The target is a ubiquitin-like domain-containing protein from Blastocladiales: MADDRKPDVKPAAGGAVQQVTLKLRDPQGNEIEFKVKSTTKFHKIAKAYADKKNIDLAGLRFQVDGERVDLLSEQTVSELDLEDGDIVDVEINQVGGGPAPL

The starting design is a 76-residue minibinder: NSSSDDEDDIDWVVLKLQIIYQEIGSAERVIAALRGGGFAELAKNYPKLVAAYDKLKAKGKLDAIIEEFEEMVKKN

Backbone model:
Amino acid sequence: MADDRKPDVKPAAGGAVQQVTLKLRDPQGNEIEFKVKSTTKFHKIAKAYADKKNIDLAGLRFQVDGERVDLLSEQTVSELDLEDGDIVDVEINQVGGGPAPL
Amino acid sequence: NSSSDDEDDIDWVVLKLQIIYQEIGSAERVIAALRGGGFAELAKNYPKLVAAYDKLKAKGKLDAIIEEFEEMVKKN
Repeated sequence: MADDRKPDVKPAAGGAVQQVTLKLRDPQGNEIEFKVKSTTKFHKIAKAYADKKNIDLAGLRFQVDGERVDLLSEQTVSELDLEDGDIVDVEINQVGGGPAPL
Repeated sequence: NSSSDDEDDIDWVVLKLQIIYQEIGSAERVIAALRGGGFAELAKNYPKLVAAYDKLKAKGKLDAIIEEFEEMVKKN
């Protein structure tokens, strides 16, 4: 962990809009870089990624620091505690196990 | 149909413009296409993007798209 304090609460206390560069990285190590505002809702970034990869968004899972991102929650970059240079892990849902996705 | 709907669309469009910018290597070509027409040809592989651009342009939001895109690509 690079140089962070112990977090207590992770709201965007400052409210300031900052530009944040995020890297969306698949399990193969391929990365797509997006520069966004800290107020950008993450589901928009996910949607742009899915469209670029030509994969249905429902077939993707996004994780930040090991925790799954709920795209329906409309969380922003700052609400997910994403900072400049952070990596979001992208996983493709397996279909071999007989999923019943919504 | 709320007023915040347009800002969400602008954000999404600017994200996709960054992808095109990385493919072409010229922010000026993207901006010229946004302003002068020919964007549908530039982004022909992204029909949803062209549709969103057309809707936002018709609402007078083209300047907002260009301004936001310029800010995102102007980083040193």

The site lies where the target strand carrying Glu33, Phe34, Lys35 and Lys37 meets the helix carrying Lys44, Ile45, Lys47, Ala48, Asp51 and Lys52. It is a hydrophobic patch with a lysine-rich rim. The binder lays its first helix along it, while Glu68 and Met72 of its fifth helix meet the strand.

All structures and outcomes here come from computational prediction, not from experiment. Each round mutates the parent, meaning the best binder so far, and is judged against it.

## Round 1: positions 7, 18 and 75

Taken together, Glu7Asp, Gln18Ile and Lys75Asn appear to disfavor binding strongly. The variant cannot be placed reliably on the target. Binder positions 7 and 75 are peripheral loop residues, but Gln18, in the first helix, packs against target Lys35 and hydrogen-bonds to its backbone. Isoleucine cannot make that bond, a plausible cause of the loss.

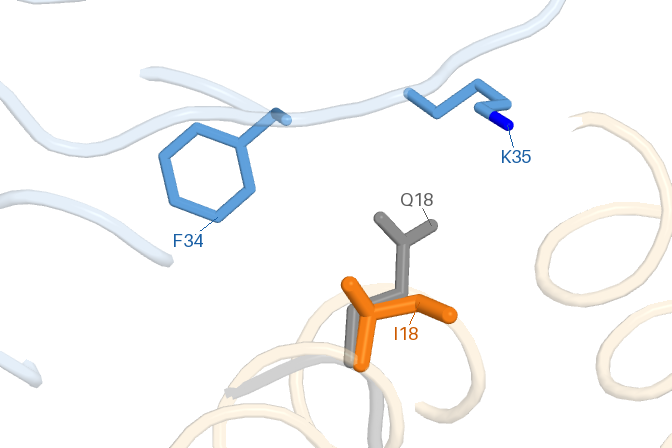
Gln18Ile laid onto the parent's pose near target Phe34 and Lys35, with the old side chain gray, the new one orange and target residues blue. Throughout, dashed lines are the polar contacts of just the one model drawn; the text counts only contacts that most of the models share.

## Round 2: positions 8 and 18

Set the Asp8Glu, Gln18Glu variant against the parent, and it is predicted to bind far more weakly. Again no dependable pose emerges. Glutamate keeps glutamine's shape but cannot donate a hydrogen bond, which the target backbone may require. Lengthening Asp8, a loop residue resting on target Lys44, could also contribute.

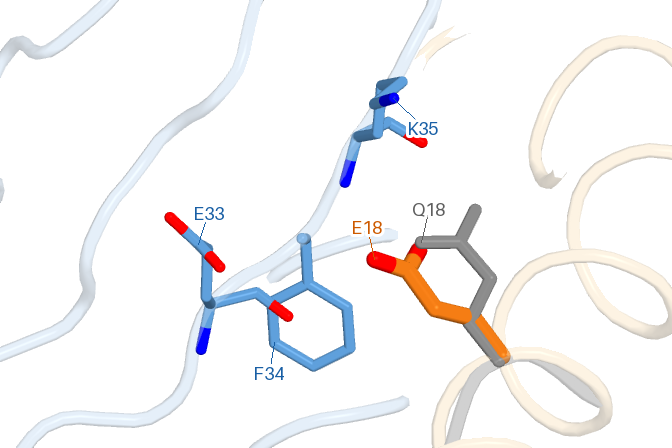
Gln18Glu laid onto the parent's pose near target Glu33, Phe34 and Lys35.

## Round 3: positions 12, 46 and 48

On this prediction, Trp12Tyr, Tyr46Met and Lys48Asn would make binding stronger. Trp12, in the first helix, lies against target Lys47 alone. Tyrosine keeps that contact, adds target Ala48 and hydrogen-bonds to target Asp51, while binder Asp11 gains a salt bridge to target Lys37. Neither of the other new residues touches the target consistently, so tyrosine is the likeliest contributor. All three mutations pass into the new parent.

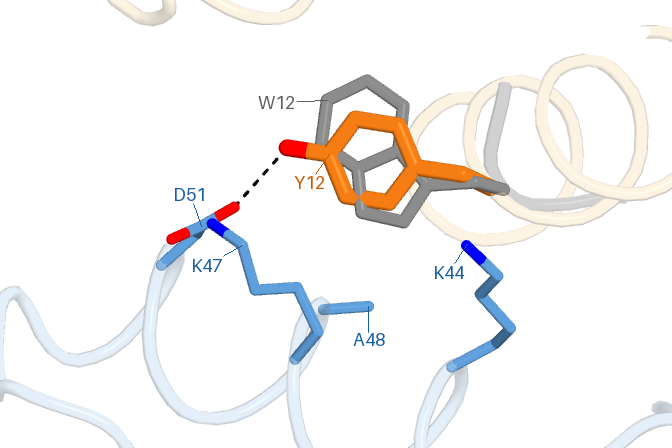
Trp12Tyr with target Lys44, Lys47, Ala48 and Asp51.

## Round 4: positions 16 and 75

Lys16Met with Lys75Pro likely makes a much tighter binder. Methionine gives up Lys16's salt bridge to target Asp51 but packs on both Ala48 and Asp51, and binder Tyr12 now leans on Asp51 too. Close packing may be worth more here than an exposed ion pair, especially one that brings positive charge to a lysine-rich surface. Position 75 stays clear of the target. Both mutations are kept.

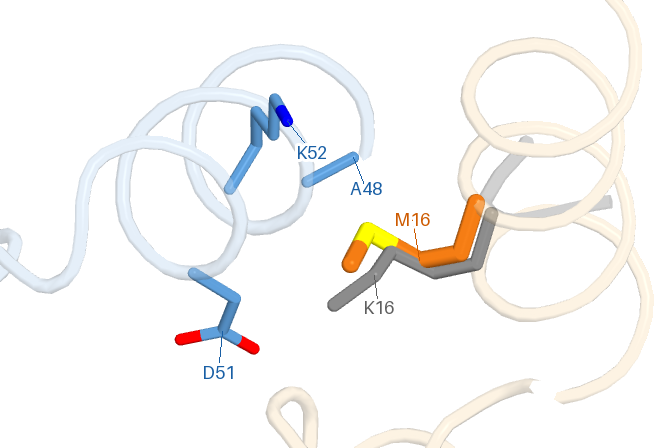
Lys16Met with target Ala48, Asp51 and Lys52.

## Round 5: positions 15 and 71

When Leu15Phe and Glu71Gly are applied, predicted binding weakens sharply. Leu15 sits in the hydrophobic center, against target Phe34, Lys44, Ile45 and Ala48. Phenylalanine also reaches Val36 and Thr40, but binder Asp8 and Asp11 lose their salt bridges, suggesting that the ring shifts the helix. Gly71 makes a backbone hydrogen bond to target Gln19, yet may destabilize the fifth helix. The parent stands.

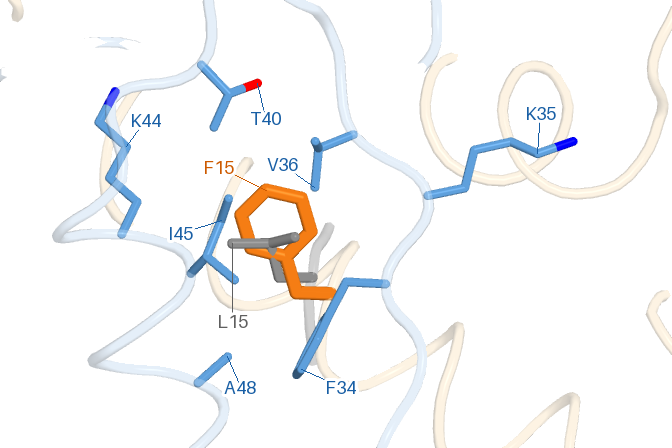
Leu15Phe among target Phe34, Val36, Thr40, Lys44, Ile45 and Ala48.

## Round 6: positions 12 and 74

As a pair, Tyr12Leu and Lys74Gln appear to work heavily against binding. Leucine still covers target Lys47 and Ala48 but has no hydroxyl for Asp51, so hydrophobic contact alone seems insufficient here. Gln74 gains a backbone hydrogen bond to target Lys35, evidently too little to compensate.

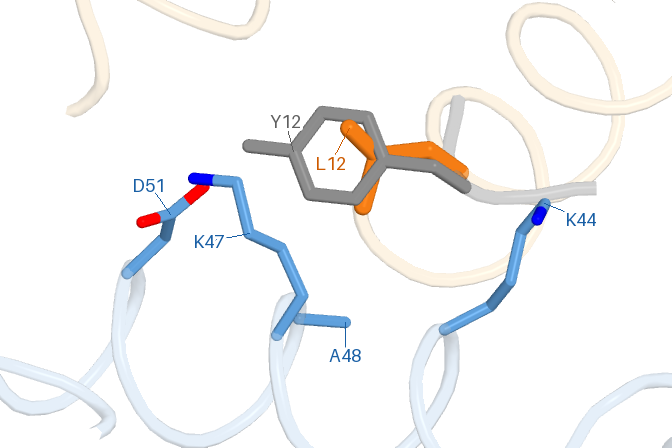
Tyr12Leu with target Lys47, Ala48 and Asp51.

## Round 7: positions 19 and 22

The Ile19Trp, Gln22Tyr variant is expected to bind more weakly than the parent. Binder Ile19 fits against target Ile32, Phe34 and Lys52, whereas tryptophan retains only Lys52. Tyr22 merely grazes target Glu33, whose backbone Gln22 hydrogen-bonds. Both rings seem poorly shaped for this stretch of the site.

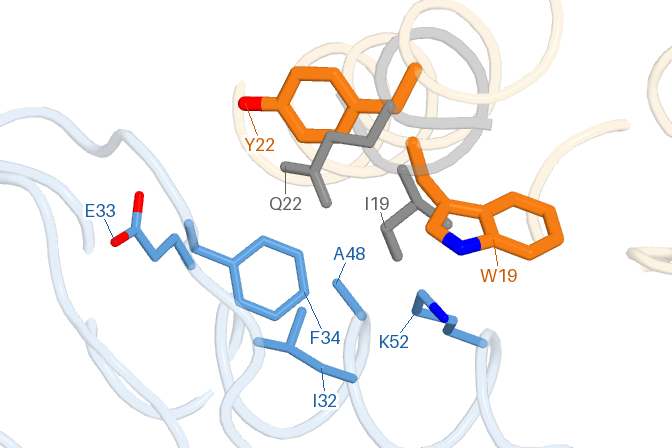
Ile19Trp and Gln22Tyr near target Ile32, Glu33, Phe34 and Lys52.

## Round 8: positions 12, 16 and 73

By prediction, Tyr12Trp, Met16Leu and Val73Ile would make binding much weaker. Trp12 lies on target Lys44 and Lys47, and Leu16 on target Ala48 and Lys52, while position 73 remains out of contact. Both first-helix residues thus let go of target Asp51, which probably explains the decline.

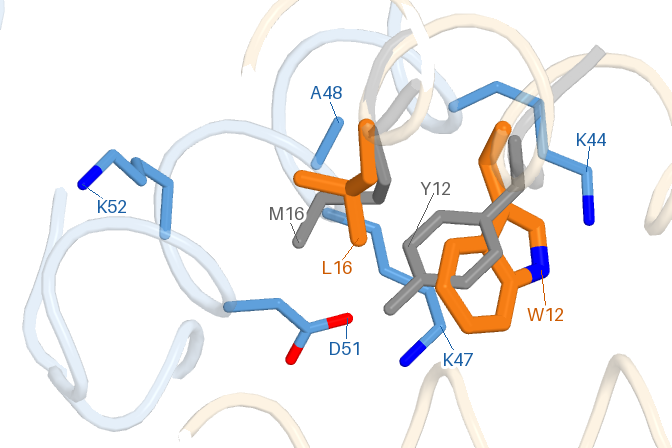
Tyr12Trp and Met16Leu with target Lys44, Lys47, Ala48, Asp51 and Lys52.

## Round 9: positions 4 and 6

Ser4Pro with Asp6Tyr likely yields a tighter binder. These N-terminal loop positions have no lasting target contact in the parent. Now Pro4 rests on target His43, and Tyr6 hydrogen-bonds to His43 while packing against it, Lys44 and Lys47. Binder Asp11 switches its salt bridge from target Lys37 to Lys44, though Asp8 loses target Lys41. The loop seems to extend the interface, and this variant becomes the parent.

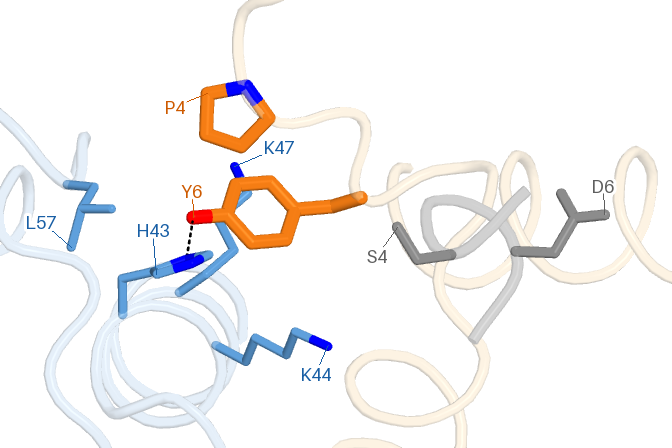
Asp6Tyr and Ser4Pro near target His43, Lys44 and Lys47, with the old binder laid onto the new pose.

## Round 10: positions 11 and 72

With Asp11Val and Met72Phe applied, the modelled hold on the target should weaken greatly. Valine still touches target Lys44 but cannot pair with its charge. Phe72 adds target Gln19 and Val36 to methionine's Lys35 and Lys37, yet binder Pro4 and Tyr6 leave target His43. The salt bridge may help position that loop.

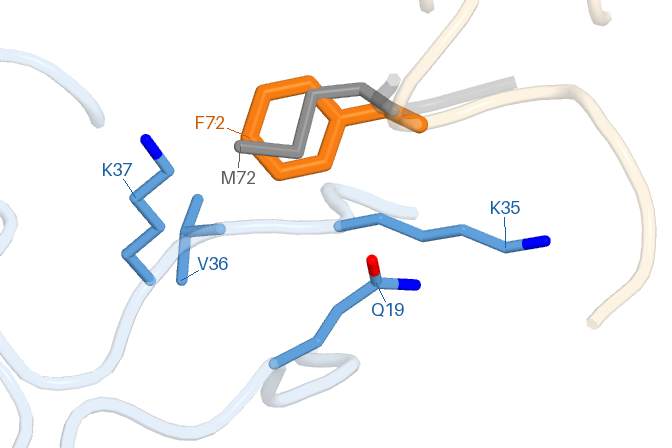
Met72Phe with target Gln19, Lys35, Val36 and Lys37.

## Round 11: positions 12 and 71

Together, Tyr12Glu and Glu71Lys appear to disfavor binding markedly. Glu12 forms salt bridges with target Lys44 and Lys47, but abandons Ala48 and puts negative charge beside Asp51. Lys71 keeps a hydrogen bond to target Gln19, through the backbone, and the binder's loop releases target His43. Matching the rim's overall charge apparently cannot replace local fit.

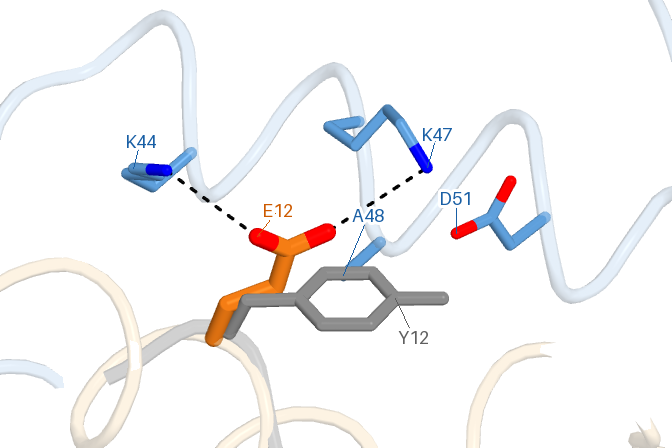
Tyr12Glu with target Lys44, Lys47, Ala48 and Asp51.

## Round 12: positions 15 and 23

Against the parent, the Leu15Met, Glu23Gln variant is computed to bind far more weakly. Methionine keeps all of leucine's partners and adds target Val36, so its contacts reveal no defect. The clearer loss is at binder position 23, where neutral glutamine gives up the salt bridge to target Lys52.

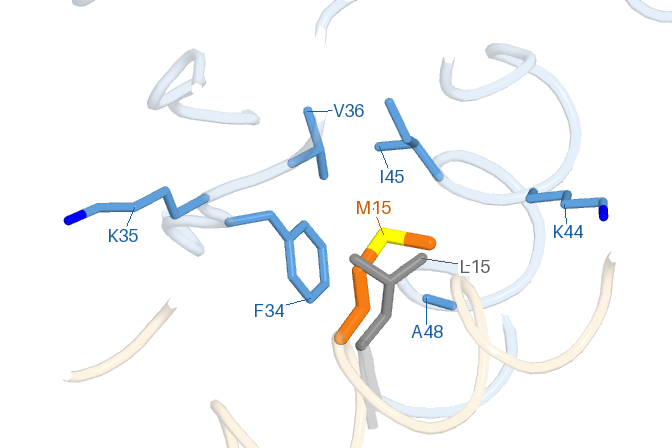
Leu15Met among target Phe34, Val36, Lys44, Ile45 and Ala48.

## Round 13: positions 18, 23 and 68

On this prediction, Gln18Met, Glu23Thr and Glu68Asp would weaken binding severely. Met18 packs on target Lys35 without bonding to its backbone, and Thr23 no longer reaches target Lys52. Asp68 preserves the salt bridge to target Lys37, but the loop comes off target His43. Losing two polar anchors on the first helix is the probable cause.

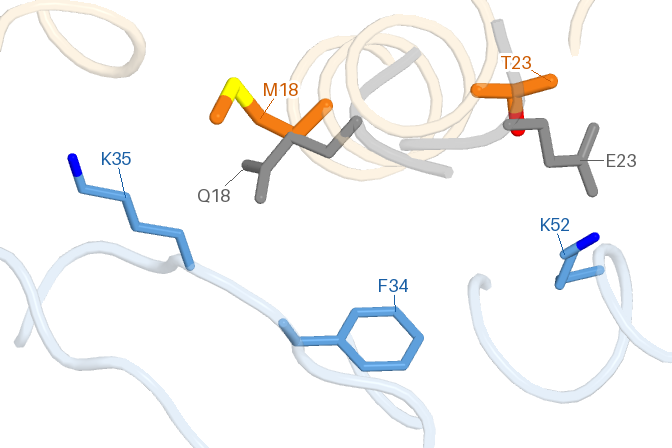
Gln18Met and Glu23Thr near target Phe34, Lys35 and Lys52.

## Round 14: positions 11 and 12

Asp11Glu with Tyr12Gln likely makes a much looser binder. Glu11 keeps the salt bridge to target Lys44 and adds a hydrogen bond to Thr40. Gln12 bonds to the Lys44 backbone but leaves target Ala48 and Asp51, and the loop's His43 contacts vanish. The new hydrogen bonds seem a poor exchange for tyrosine's fit.

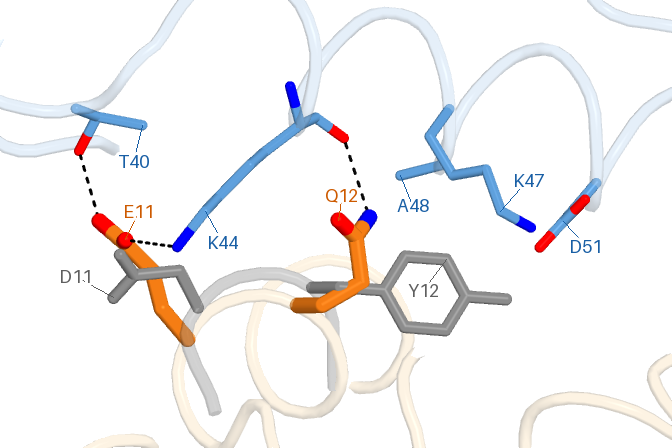
Tyr12Gln and Asp11Glu with target Thr40, Lys44, Lys47, Ala48 and Asp51.

## Round 15: positions 9 and 12

When Asp9Thr and Tyr12Arg are applied, predicted binding falls steeply. Arginine forms a salt bridge with target Asp51 but no longer covers Ala48, and binder Asn48 loses the hydrogen bond it makes to Asp51 in the parent. Thr9 forfeits a salt bridge to target Lys44, and the loop's grip on His43 slackens. Reaching Asp51 is apparently not enough.

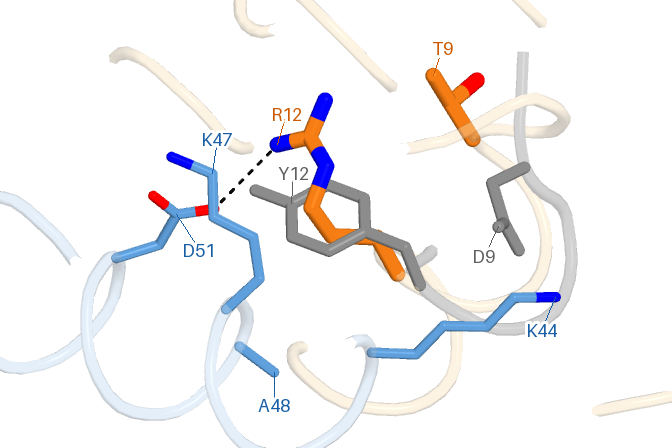
Tyr12Arg and Asp9Thr near target Lys44, Lys47, Ala48 and Asp51.

## Round 16: positions 68 and 71

Taken as a pair, Glu68Asp and Glu71Tyr appear to disfavor binding. On the fifth helix, Tyr71 packs on target Gln19 and keeps a hydrogen bond to it through the backbone, while Asp68 loses target Lys37. Aspartate holds that salt bridge in round 13, so its shorter reach may be marginal rather than prohibitive.

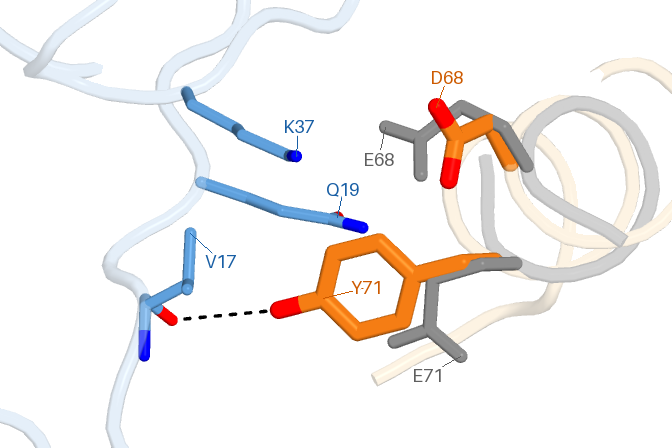
Glu71Tyr and Glu68Asp near target Val17, Gln19 and Lys37.

## Round 17: positions 15 and 18

The Leu15Tyr, Gln18Asn variant is predicted to bind far more weakly than the parent. Tyrosine turns to target Val36 and Thr40, hydrogen-bonding to the latter and vacating the hydrophobic center. Asparagine keeps an amide but seems too short to reach the backbone of target Lys35.

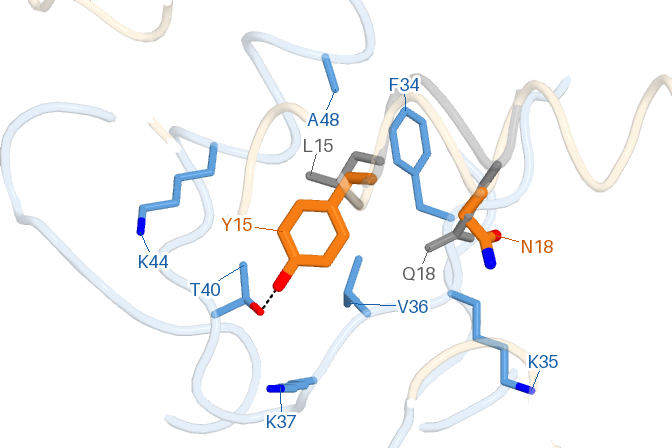
Leu15Tyr and Gln18Asn near target Phe34, Lys35, Val36, Thr40 and Ala48.

## What the target favors

The best design is the round 9 variant, predicted to bind far better than the start: NSSPDYEDDIDYVVLMLQIIYQEIGSAERVIAALRGGGFAELAKNMPNLVAAYDKLKAKGKLDAIIEEFEEMVKPN

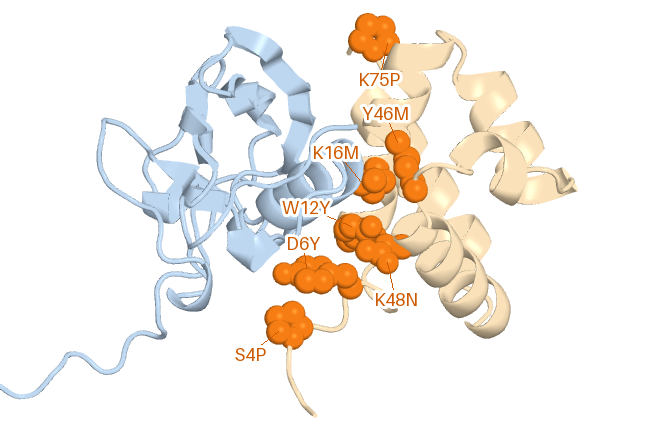
The final complex, with the target pale blue, the binder pale orange and side chains that differ from the start as orange spheres.

It carries Ser4Pro, Asp6Tyr, Trp12Tyr, Lys16Met, Tyr46Met, Lys48Asn and Lys75Pro. Because mutations always come in groups, each residue's role is an inference.

The predictions favor compact aliphatic side chains, binder Leu15 and Ile19, over target Phe34 and its neighbors. Beside them, Tyr12 and Met16 cover target Ala48 and Asp51, with tyrosine alone among the residues tried at position 12 combining that packing with a hydrogen bond. Binder Gln18 and Gln22 supply amides long enough to reach the target strand's backbone.

Around the rim, the predictions favor acids that meet particular target lysines: Asp9 and Asp11 for Lys44, Glu23 for Lys52, and Glu68 for Lys37. Binder Met72 lies across target Lys35 and Lys37, and Pro4 and Tyr6 extend the interface to target His43.

They argue against large rings at binder positions 15 and 19, charge at 12, replacing Gln18, and neutralizing the rim acids. Extra contacts are no guarantee of better predicted binding, particularly when existing anchors are lost along the way.